# Side-chain changes in a minibinder against an archaeal HIT domain-containing protein

The site on this target, a HIT domain-containing protein from Archaea, poses a mixed chemical problem. A small hydrophobic patch lies among loops that present lysines, aspartates and exposed backbone. A binder has to cover the nonpolar surface while finding partners for any polar groups it takes away from water.

The target sequence: MPEDCIFCKFVSGKIKVDFIYESDNFFAFADANPKVKGHTLIIPKKHFVNSMDFPDSLASELFEAIKAVAKIRLKEGFEGFNLVQNNFEAAGQKVMHTHFHILPRKKGDGFRLNGL

The starting design, a helical minibinder of 75 residues: MSQVASDFEYLGVSERDRRRFYDFLERAVDAGVDVGDDRTMERLAREARRFVRDVSRPELVVVMALMIQRIAADQ

The predicted pose of the binder on its target:
Amino acid sequence: MPEDCIFCKFVSGKIKVDFIYESDNFFAFADANPKVKGHTLIIPKKHFVNSMDFPDSLASELFEAIKAVAKIRLKEGFEGFNLVQNNFEAAGQKVMHTHFHILPRKKGDGFRLNGL
Amino acid sequence: MSQVASDFEYLGVSERDRRRFYDFLERAVDAGVDVGDDRTMERLAREARRFVRDVSRPELVVVMALMIQRIAADQ
């Protein structure tokens, strides 16, 4: 794992965060900079930068993690969610470790995905 | 203060600067900073450079947001 990657440090435990979900190859945890209530990140345990180097072999486990996290949030009373991944700086990627946003939503919550 | 000590070590904040950096973060908490507001967090990260030099700005933003939330929860 790259020593300067913050998400790798979350995985190794060098920086403590509470995990909402864990599987063989993924962690999920609350985004430290939440855009909506319940904003959650899903990250691979291995360091990949974004969709361009993320291995296809992890796709099924990724969608298992997405559904598990989404189910947790829906049970908390949210009514839907956005699944978002930003690839490269031009699309808003700031941390260069693959991460998928789960943005829990309720009707009328006032949040807008800018540019959609 | 001791609850954020490991974060100071990770960020490379000297012992002499830890009180100053903690006070900086506490002022952000007192001002009601929204850790989800990117413009504000980027500004705070730029200002924090006088205390923290060895991490990238995106990493500093994330760790500062964690520290701000922890300080706020303890008040």
């Amino acid at each position: 794992m790259p020593e300067d990657c913050i998400f790798c440090k979350f995985v190794s435990g060098k920086i403590k965060v509470d995990f909402i979900y864990e599987s063989d190859n993924f962690f999920a945890f609350a985004d430290a900079n939440p855009k909506v209530k319940g904003h959650t990140l899903i990250i691979p345990k291995k360091h990949f930068v974004n969709s361009m180097d993320f291995p296809d072999s992890l796709a099924s486990e990724l969608f298992e993690a997405i559904k598990a996290v989404a189910k947790i949030r829906l049970k908390e009373g949210f009514e839907g969610f956005n699944l978002v991944q930003n690839n490269f700086e031009a699309a808003g990627q700031k941390v260069m470790h693959t991460h998928f946003h789960i943005l829990p939503r309720k009707k009328g919550d006032g949040f807008r995905l800018n540019g959609l | 203060m001791s609850q954020v000590a490991s974060d100071f070590e990770y960020l490379g904040v000297s012992e002499r600067d830890r009180r100053r950096f903690y006070d900086f973060l506490e002022r952000a908490v007192d001002a009601g900073v929204d850790v989800g507001d990117d413009r504000t967090m980027e500004r705070l990260a730029r200002e924090a450079r006088r205390f923290v030099r060895d991490v990238s700005r995106p990493e500093l933003v994330v760790v500062m947001a964690l520290m701000i939330q922890r300080i706020a929860a303890d008040q």

All structures here are models, and every verdict on binding is computed from them rather than measured. Each mutant is compared with the parent sequence, meaning the best design up to that point.

## E59I

Binder E59, in helix 4, hydrogen-bonds to the backbone of target I6 and also rests against that residue. With isoleucine in its place, predicted affinity is far lower. The mutant has no reliably modeled binding mode. Isoleucine offers nonpolar surface but no side-chain hydrogen bond, so the polar interaction is the likely loss.

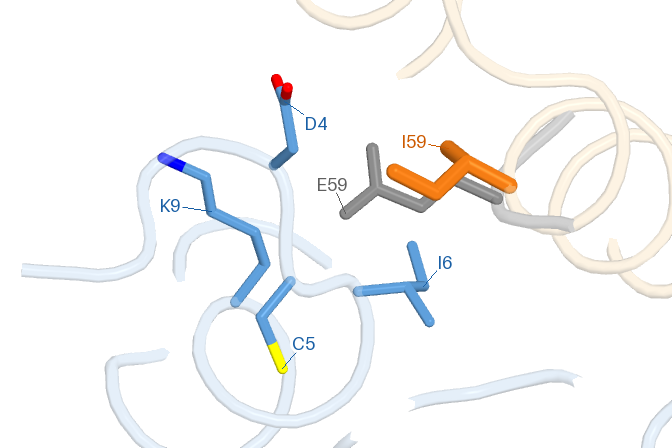
E59I, with the old side chain in gray, the new one in orange, and target D4, C5, I6 and K9 in blue. These views use one predicted model apiece and draw its polar contacts as dashes; the description keeps to bonds found in a majority of the models.

## L66A

Further along helix 4, binder L66 lies against target F10 and A32. Trimming it to alanine is predicted to weaken binding greatly, and the binder's placement becomes uncertain. A lone methyl group probably cannot cover the hydrophobic surface that leucine reaches.

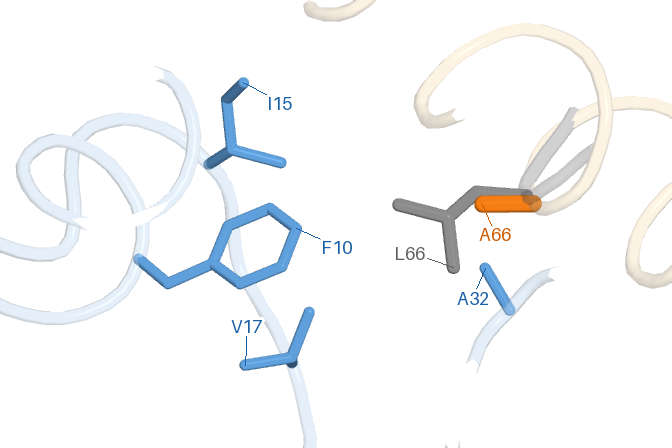
L66A overlaid on the parent pose, with target F10, I15, V17 and A32.

## G36M

Methionine replaces G36, a binder loop residue whose backbone hydrogen-bonds to target K35. The mutant is a poorer predicted binder. M36 touches target P34, K35 and V36, but the hydrogen bond is gone. Glycine may allow a loop conformation that aligns this bond, and the added packing apparently fails to compensate.

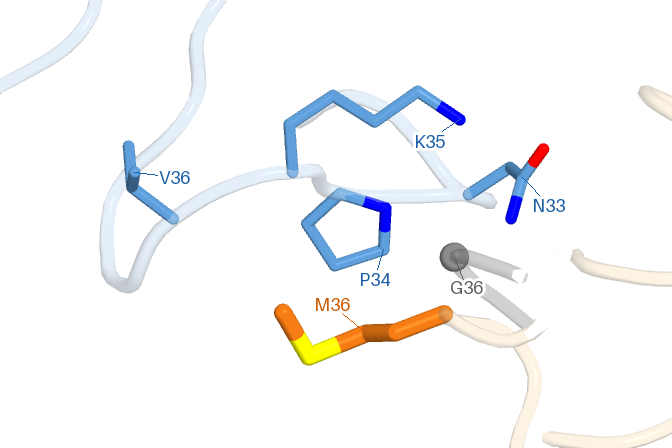
G36M beside target N33, P34, K35 and V36.

## E59R

This change puts arginine at binder position 59, where glutamate bonds to the main chain of target I6. Predicted affinity decreases sharply, and no dependable complex emerges. Arginine's side chain cannot accept a hydrogen bond from a backbone NH, and its positive charge may sit badly near target K9.

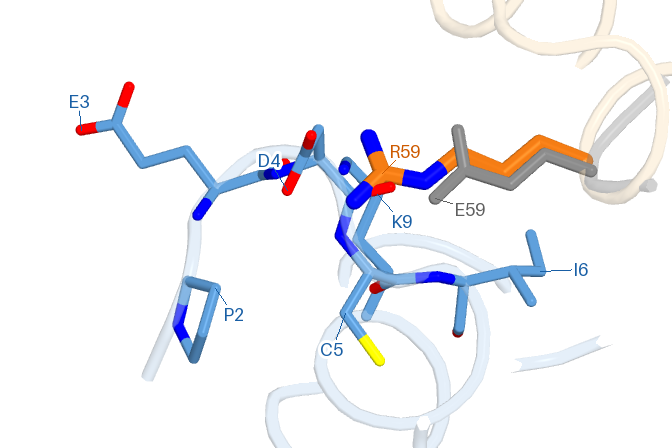
E59R overlaid on the parent pose, with target P2, E3, D4, C5, I6 and K9.

## E59Q

Glutamine keeps the shape of binder E59 while neutralizing the group that meets the backbone of target I6. The change is computed to be strongly unfavorable, leaving the binding geometry unresolved. Since glutamine can still accept a hydrogen bond, the charge itself seems to matter. Target I6 lies at the start of a helix, where free NH groups often favor a carboxylate.

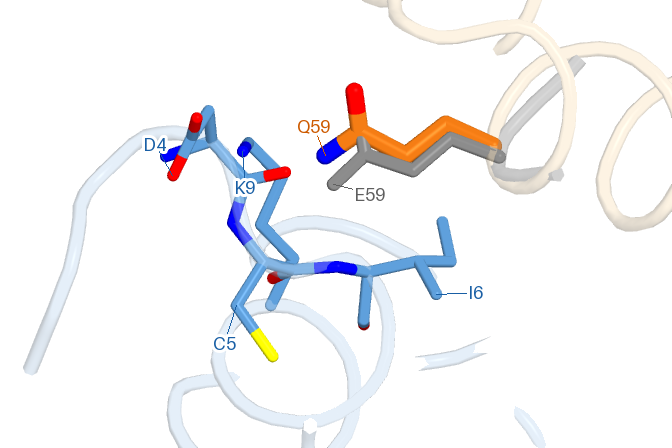
E59Q overlaid on the parent pose, with target D4, C5, I6 and K9.

## E59F

Here phenylalanine takes the place of binder E59, which both touches target I6 and bonds to its backbone. The result is a much poorer predicted binder. Its contacts cannot be assigned with confidence, but an aromatic ring would presumably shield that backbone from water without giving it a partner.

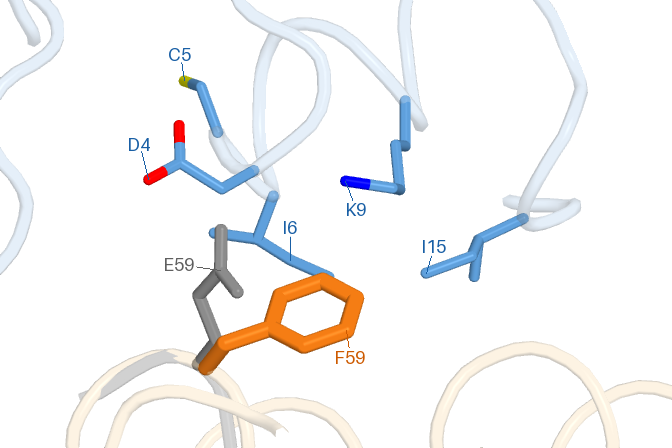
E59F overlaid on the parent pose, with target D4, C5, I6, K9 and I15.

## Y10E

In helix 1, binder Y10 lies across target I6, K9 and I15. A change to glutamate is predicted to weaken binding severely, and the model finds no convincing arrangement. Glutamate could in principle pair with the lysine, but it is probably a poor substitute for a ring covering the isoleucines.

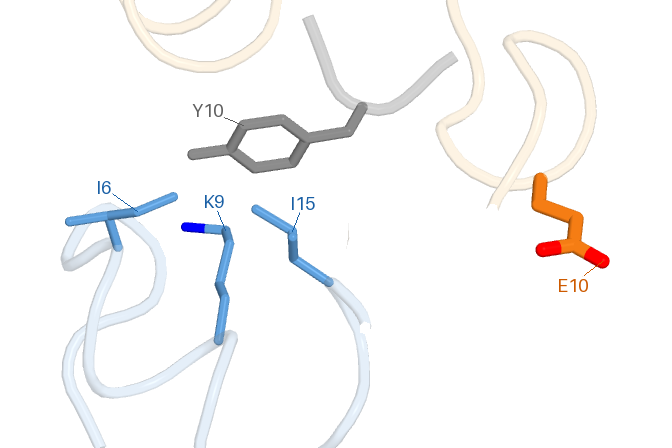
Y10E overlaid on the parent pose, with target I6, K9 and I15.

## V63A

Binder V63, another helix 4 residue in contact with target I6, is shortened to alanine. Predicted affinity is much lower, with no trustworthy pose to inspect. The smaller side chain may leave a gap beside the target isoleucine or loosen the binder's own packing.

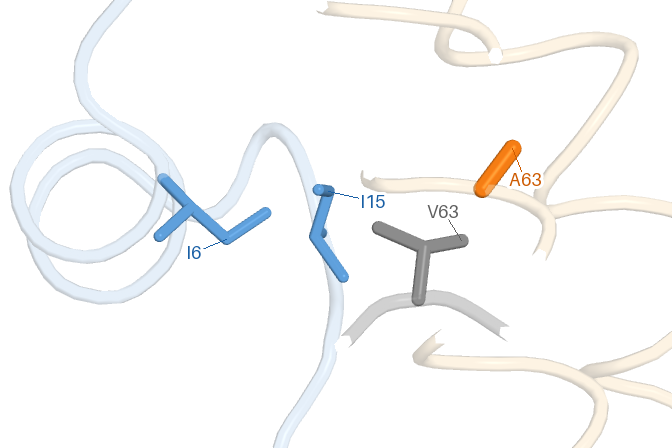
V63A overlaid on the parent pose, with target I6 and I15.

## E59M

Methionine offers a flexible, unbranched chain in place of binder E59, the hydrogen-bond partner of target I6. This is computed to be highly unfavorable, and the docking is uncertain. Similar reach is apparently not enough: what methionine shares with isoleucine, arginine, glutamine and phenylalanine is the lack of a carboxylate.

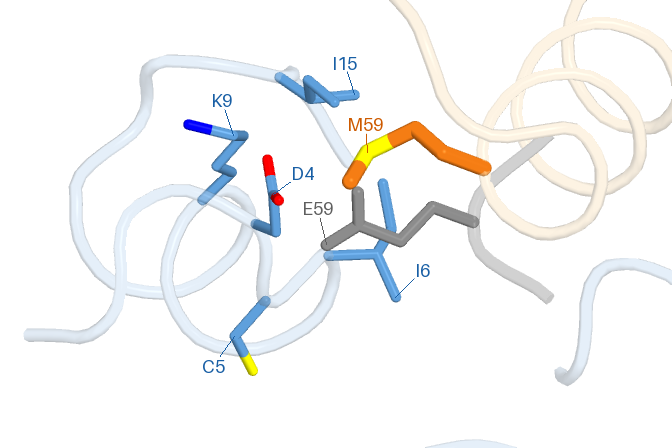
E59M near target D4, C5, I6, K9 and I15.

## V35I

Binder V35 sits in a loop and hydrogen-bonds through its backbone to target N33. When it is lengthened to isoleucine, predicted affinity decreases steeply. No well-defined complex is available to explain so large an effect, though the extra carbon might push the loop out of position.

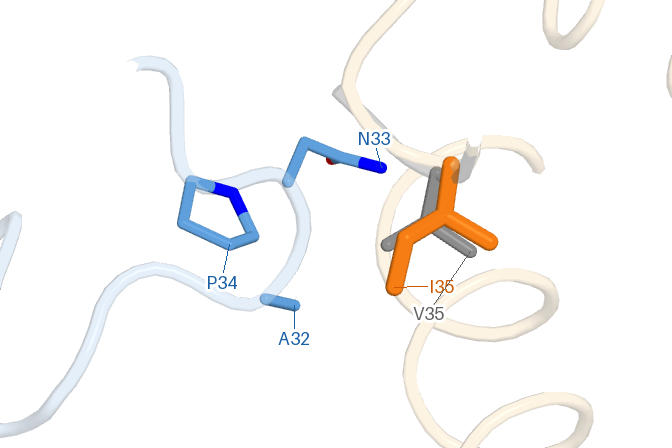
V35I beside target A32, N33 and P34.

## D7I

Binder D7, in helix 1, has no persistent contact with the target. Changing it to isoleucine is predicted to strengthen binding greatly. The new side chain settles against target I15, and the likely benefit is a wider hydrophobic interface where there was a charge that is costly to bury. D7I is carried forward in the parent sequence.

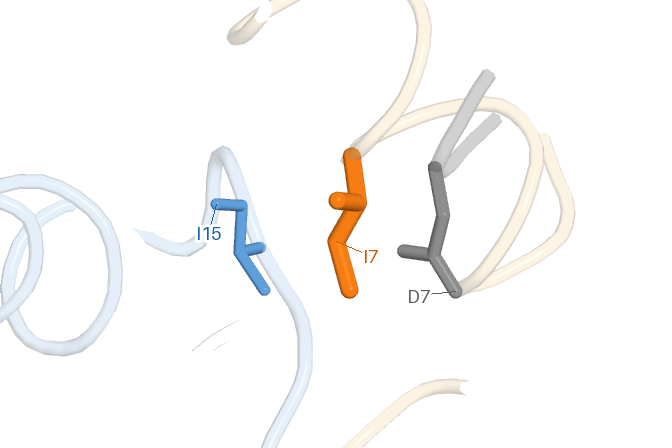
D7I next to target I15.

## L66V

Valine replaces binder L66, the leucine facing target F10 and A32. This mutant is a far poorer predicted binder than the D7I parent sequence, and it cannot be placed reliably. Taken with L66A, the result suggests that nonpolar character is insufficient here without leucine's reach.

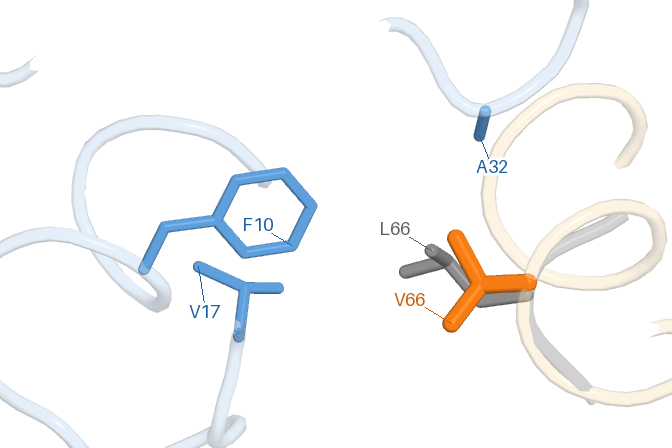
L66V overlaid on the parent pose, with target F10, V17 and A32.

## V35F

This change installs phenylalanine at binder V35, whose main chain bonds to target N33. Predicted affinity is far lower, and the model does not settle on an interface. Both isoleucine and phenylalanine are larger than valine, so limited room around the loop is a reasonable inference.

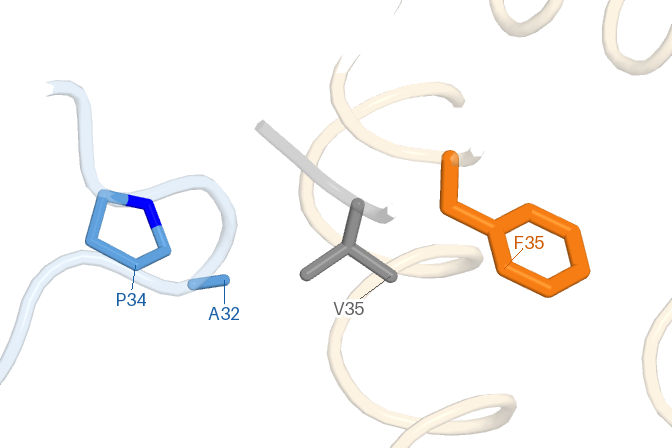
V35F beside target A32 and P34.

## D38E

In the current parent sequence, binder D38 in helix 3 forms a salt bridge with target K35. Extending it to glutamate is computed to be very unfavorable. E38 pairs with target K94 instead, and binder Q3 loses a hydrogen bond to the backbone of target K16. The charge is unchanged, so the exact position of the carboxylate probably matters, perhaps for how the whole binder sits.

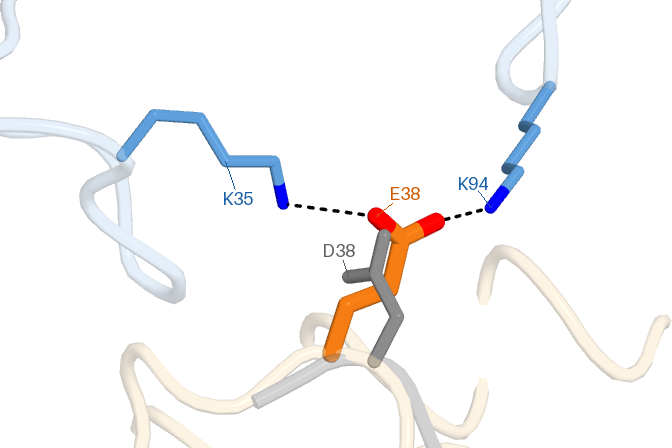
D38E with target K35 and K94.

## M41Y

Binder M41, also in helix 3, only grazes target N33. With tyrosine there, predicted affinity decreases greatly, and the bound orientation is in doubt. The slight original contact does not explain this; a rigid ring may crowd the interface or the binder's own fold.

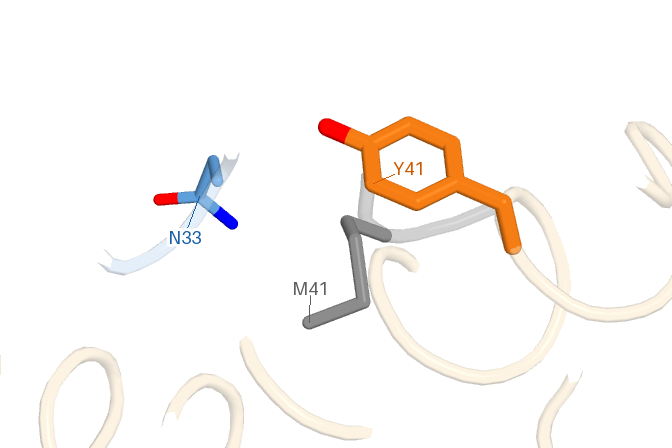
M41Y overlaid on the parent pose, with target N33.

## Q3R

Near the start of helix 1, binder Q3 hydrogen-bonds to the backbone of target K16. Arginine at this position is predicted to weaken binding by a wide margin. The new contacts are too uncertain to read, but a longer, positive side chain plausibly suits this lysine-rich loop less well than a neutral amide.

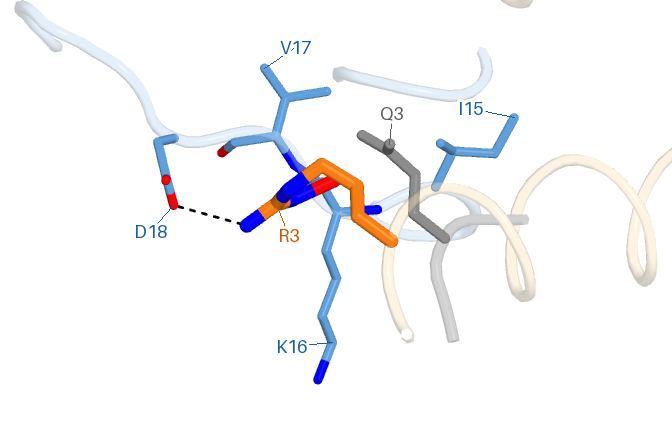
Q3R near target I15, K16, V17 and D18.

## A65G

Binder A65, in helix 4, rests against target A32, and glycine removes its methyl group. Predicted affinity is higher. G65 only brushes target A32 and N33, but binder V35 now contacts target P34, and the backbone of binder V61 hydrogen-bonds to target N33. Meanwhile binder Y10 loses a bond to the backbone of target D4.

Glycine usually costs a helix some stability, but here it may let the target loop come closer, to the benefit of nearby residues. The parent sequence becomes D7I/A65G.

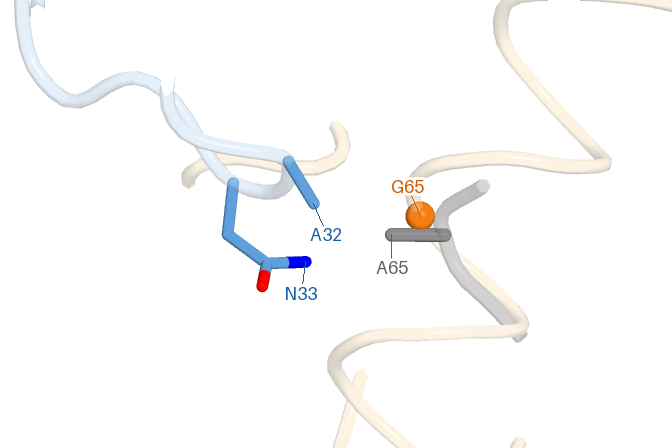
A65G facing target A32 and N33.

## V61S

Serine replaces binder V61, the helix 4 residue whose backbone now bonds to target N33. The mutant is a better predicted binder. That bond persists, and the gains appear in helix 1: binder S6 touches target I15 and hydrogen-bonds to the backbone of target K14, while binder Y10 regains its bond to target D4.

The local contacts do not explain the gain, though a smaller, polar residue may let the binder seat itself differently. The parent sequence is now D7I/V61S/A65G.

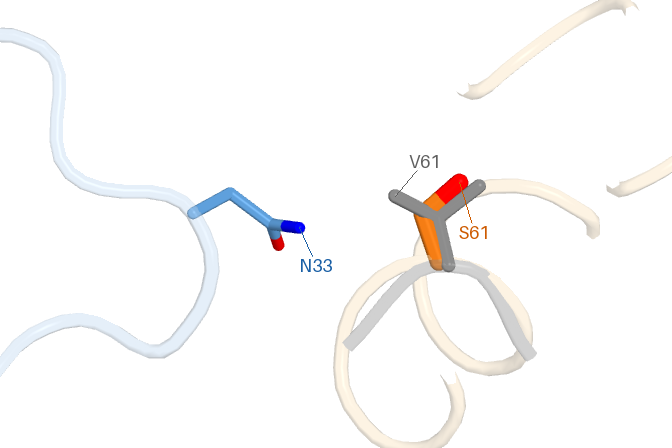
V61S next to target N33.

## Y10K

Binder Y10 now contacts target D4, I6, K9 and I15 and hydrogen-bonds to the backbone of that aspartate. On changing it to lysine, predicted affinity decreases sharply. Binder K10 lies against target K14 and I15, giving up the other partners. Binder Q3 and S6 also lose their hold on the target loop from K14 to K16.

Binder E59 gains contact with target V95, and binder R70 bonds to the backbone of target K16, but these do not make up the difference. Since both glutamate and lysine fare badly, the loss of tyrosine's broad ring is the likely common cause.

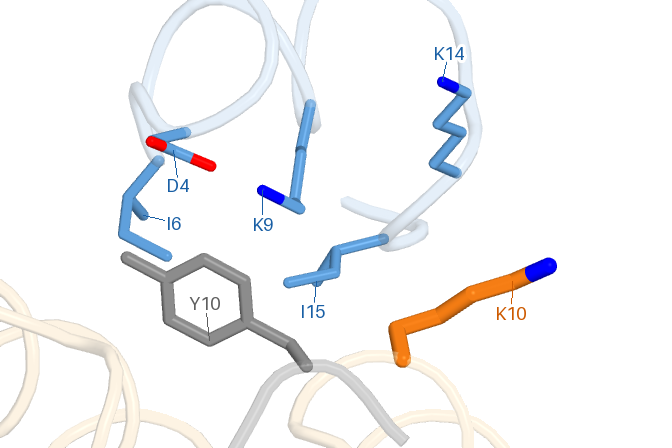
Y10K among target D4, I6, K9, K14 and I15.

## The resulting design: D7I/V61S/A65G

The best design overall is D7I/V61S/A65G. Its predicted affinity is far higher than that of the starting design, and its interface is modeled with confidence.

Its sequence: MSQVASIFEYLGVSERDRRRFYDFLERAVDAGVDVGDDRTMERLAREARRFVRDVSRPELSVVMGLMIQRIAADQ

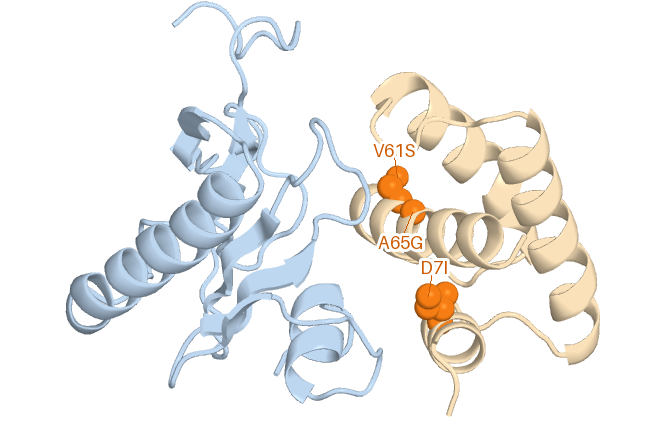
The whole final complex, with the target in pale blue, the binder in pale orange, and the side chains that differ from the start as orange spheres.

## What this target wants from a binder

The predictions favor a close-fitting nonpolar cover over target I6, F10 and I15. Binder helix 1 supplies an aromatic Y10 and a hydrophobic I7, while helix 4 supplies V62, V63 and L66, although V62 is not itself varied. Shortening position 63 or 66, or putting a charged residue at 10, is computed to be very costly.

Around that patch, the models favor precisely placed polar groups, many of them aimed at the target's backbone. In the binder, this means glutamate at 59 for target I6, aspartate rather than glutamate at 38 for target K35 and K94, and glutamine rather than arginine at 3 for target K16. The final model also pairs binder S6, R53 and Q69 with target K14, D4 and A32, respectively, but no mutant tests their contributions.

Along the target loop from A32 to K35, the predictions favor small binder side chains that leave room for backbone hydrogen bonds: valine at 35, glycine at 36 and 65, and serine at 61. They argue against adding bulk there or at binder M41, and against trading a well-placed hydrogen bond for extra nonpolar contact.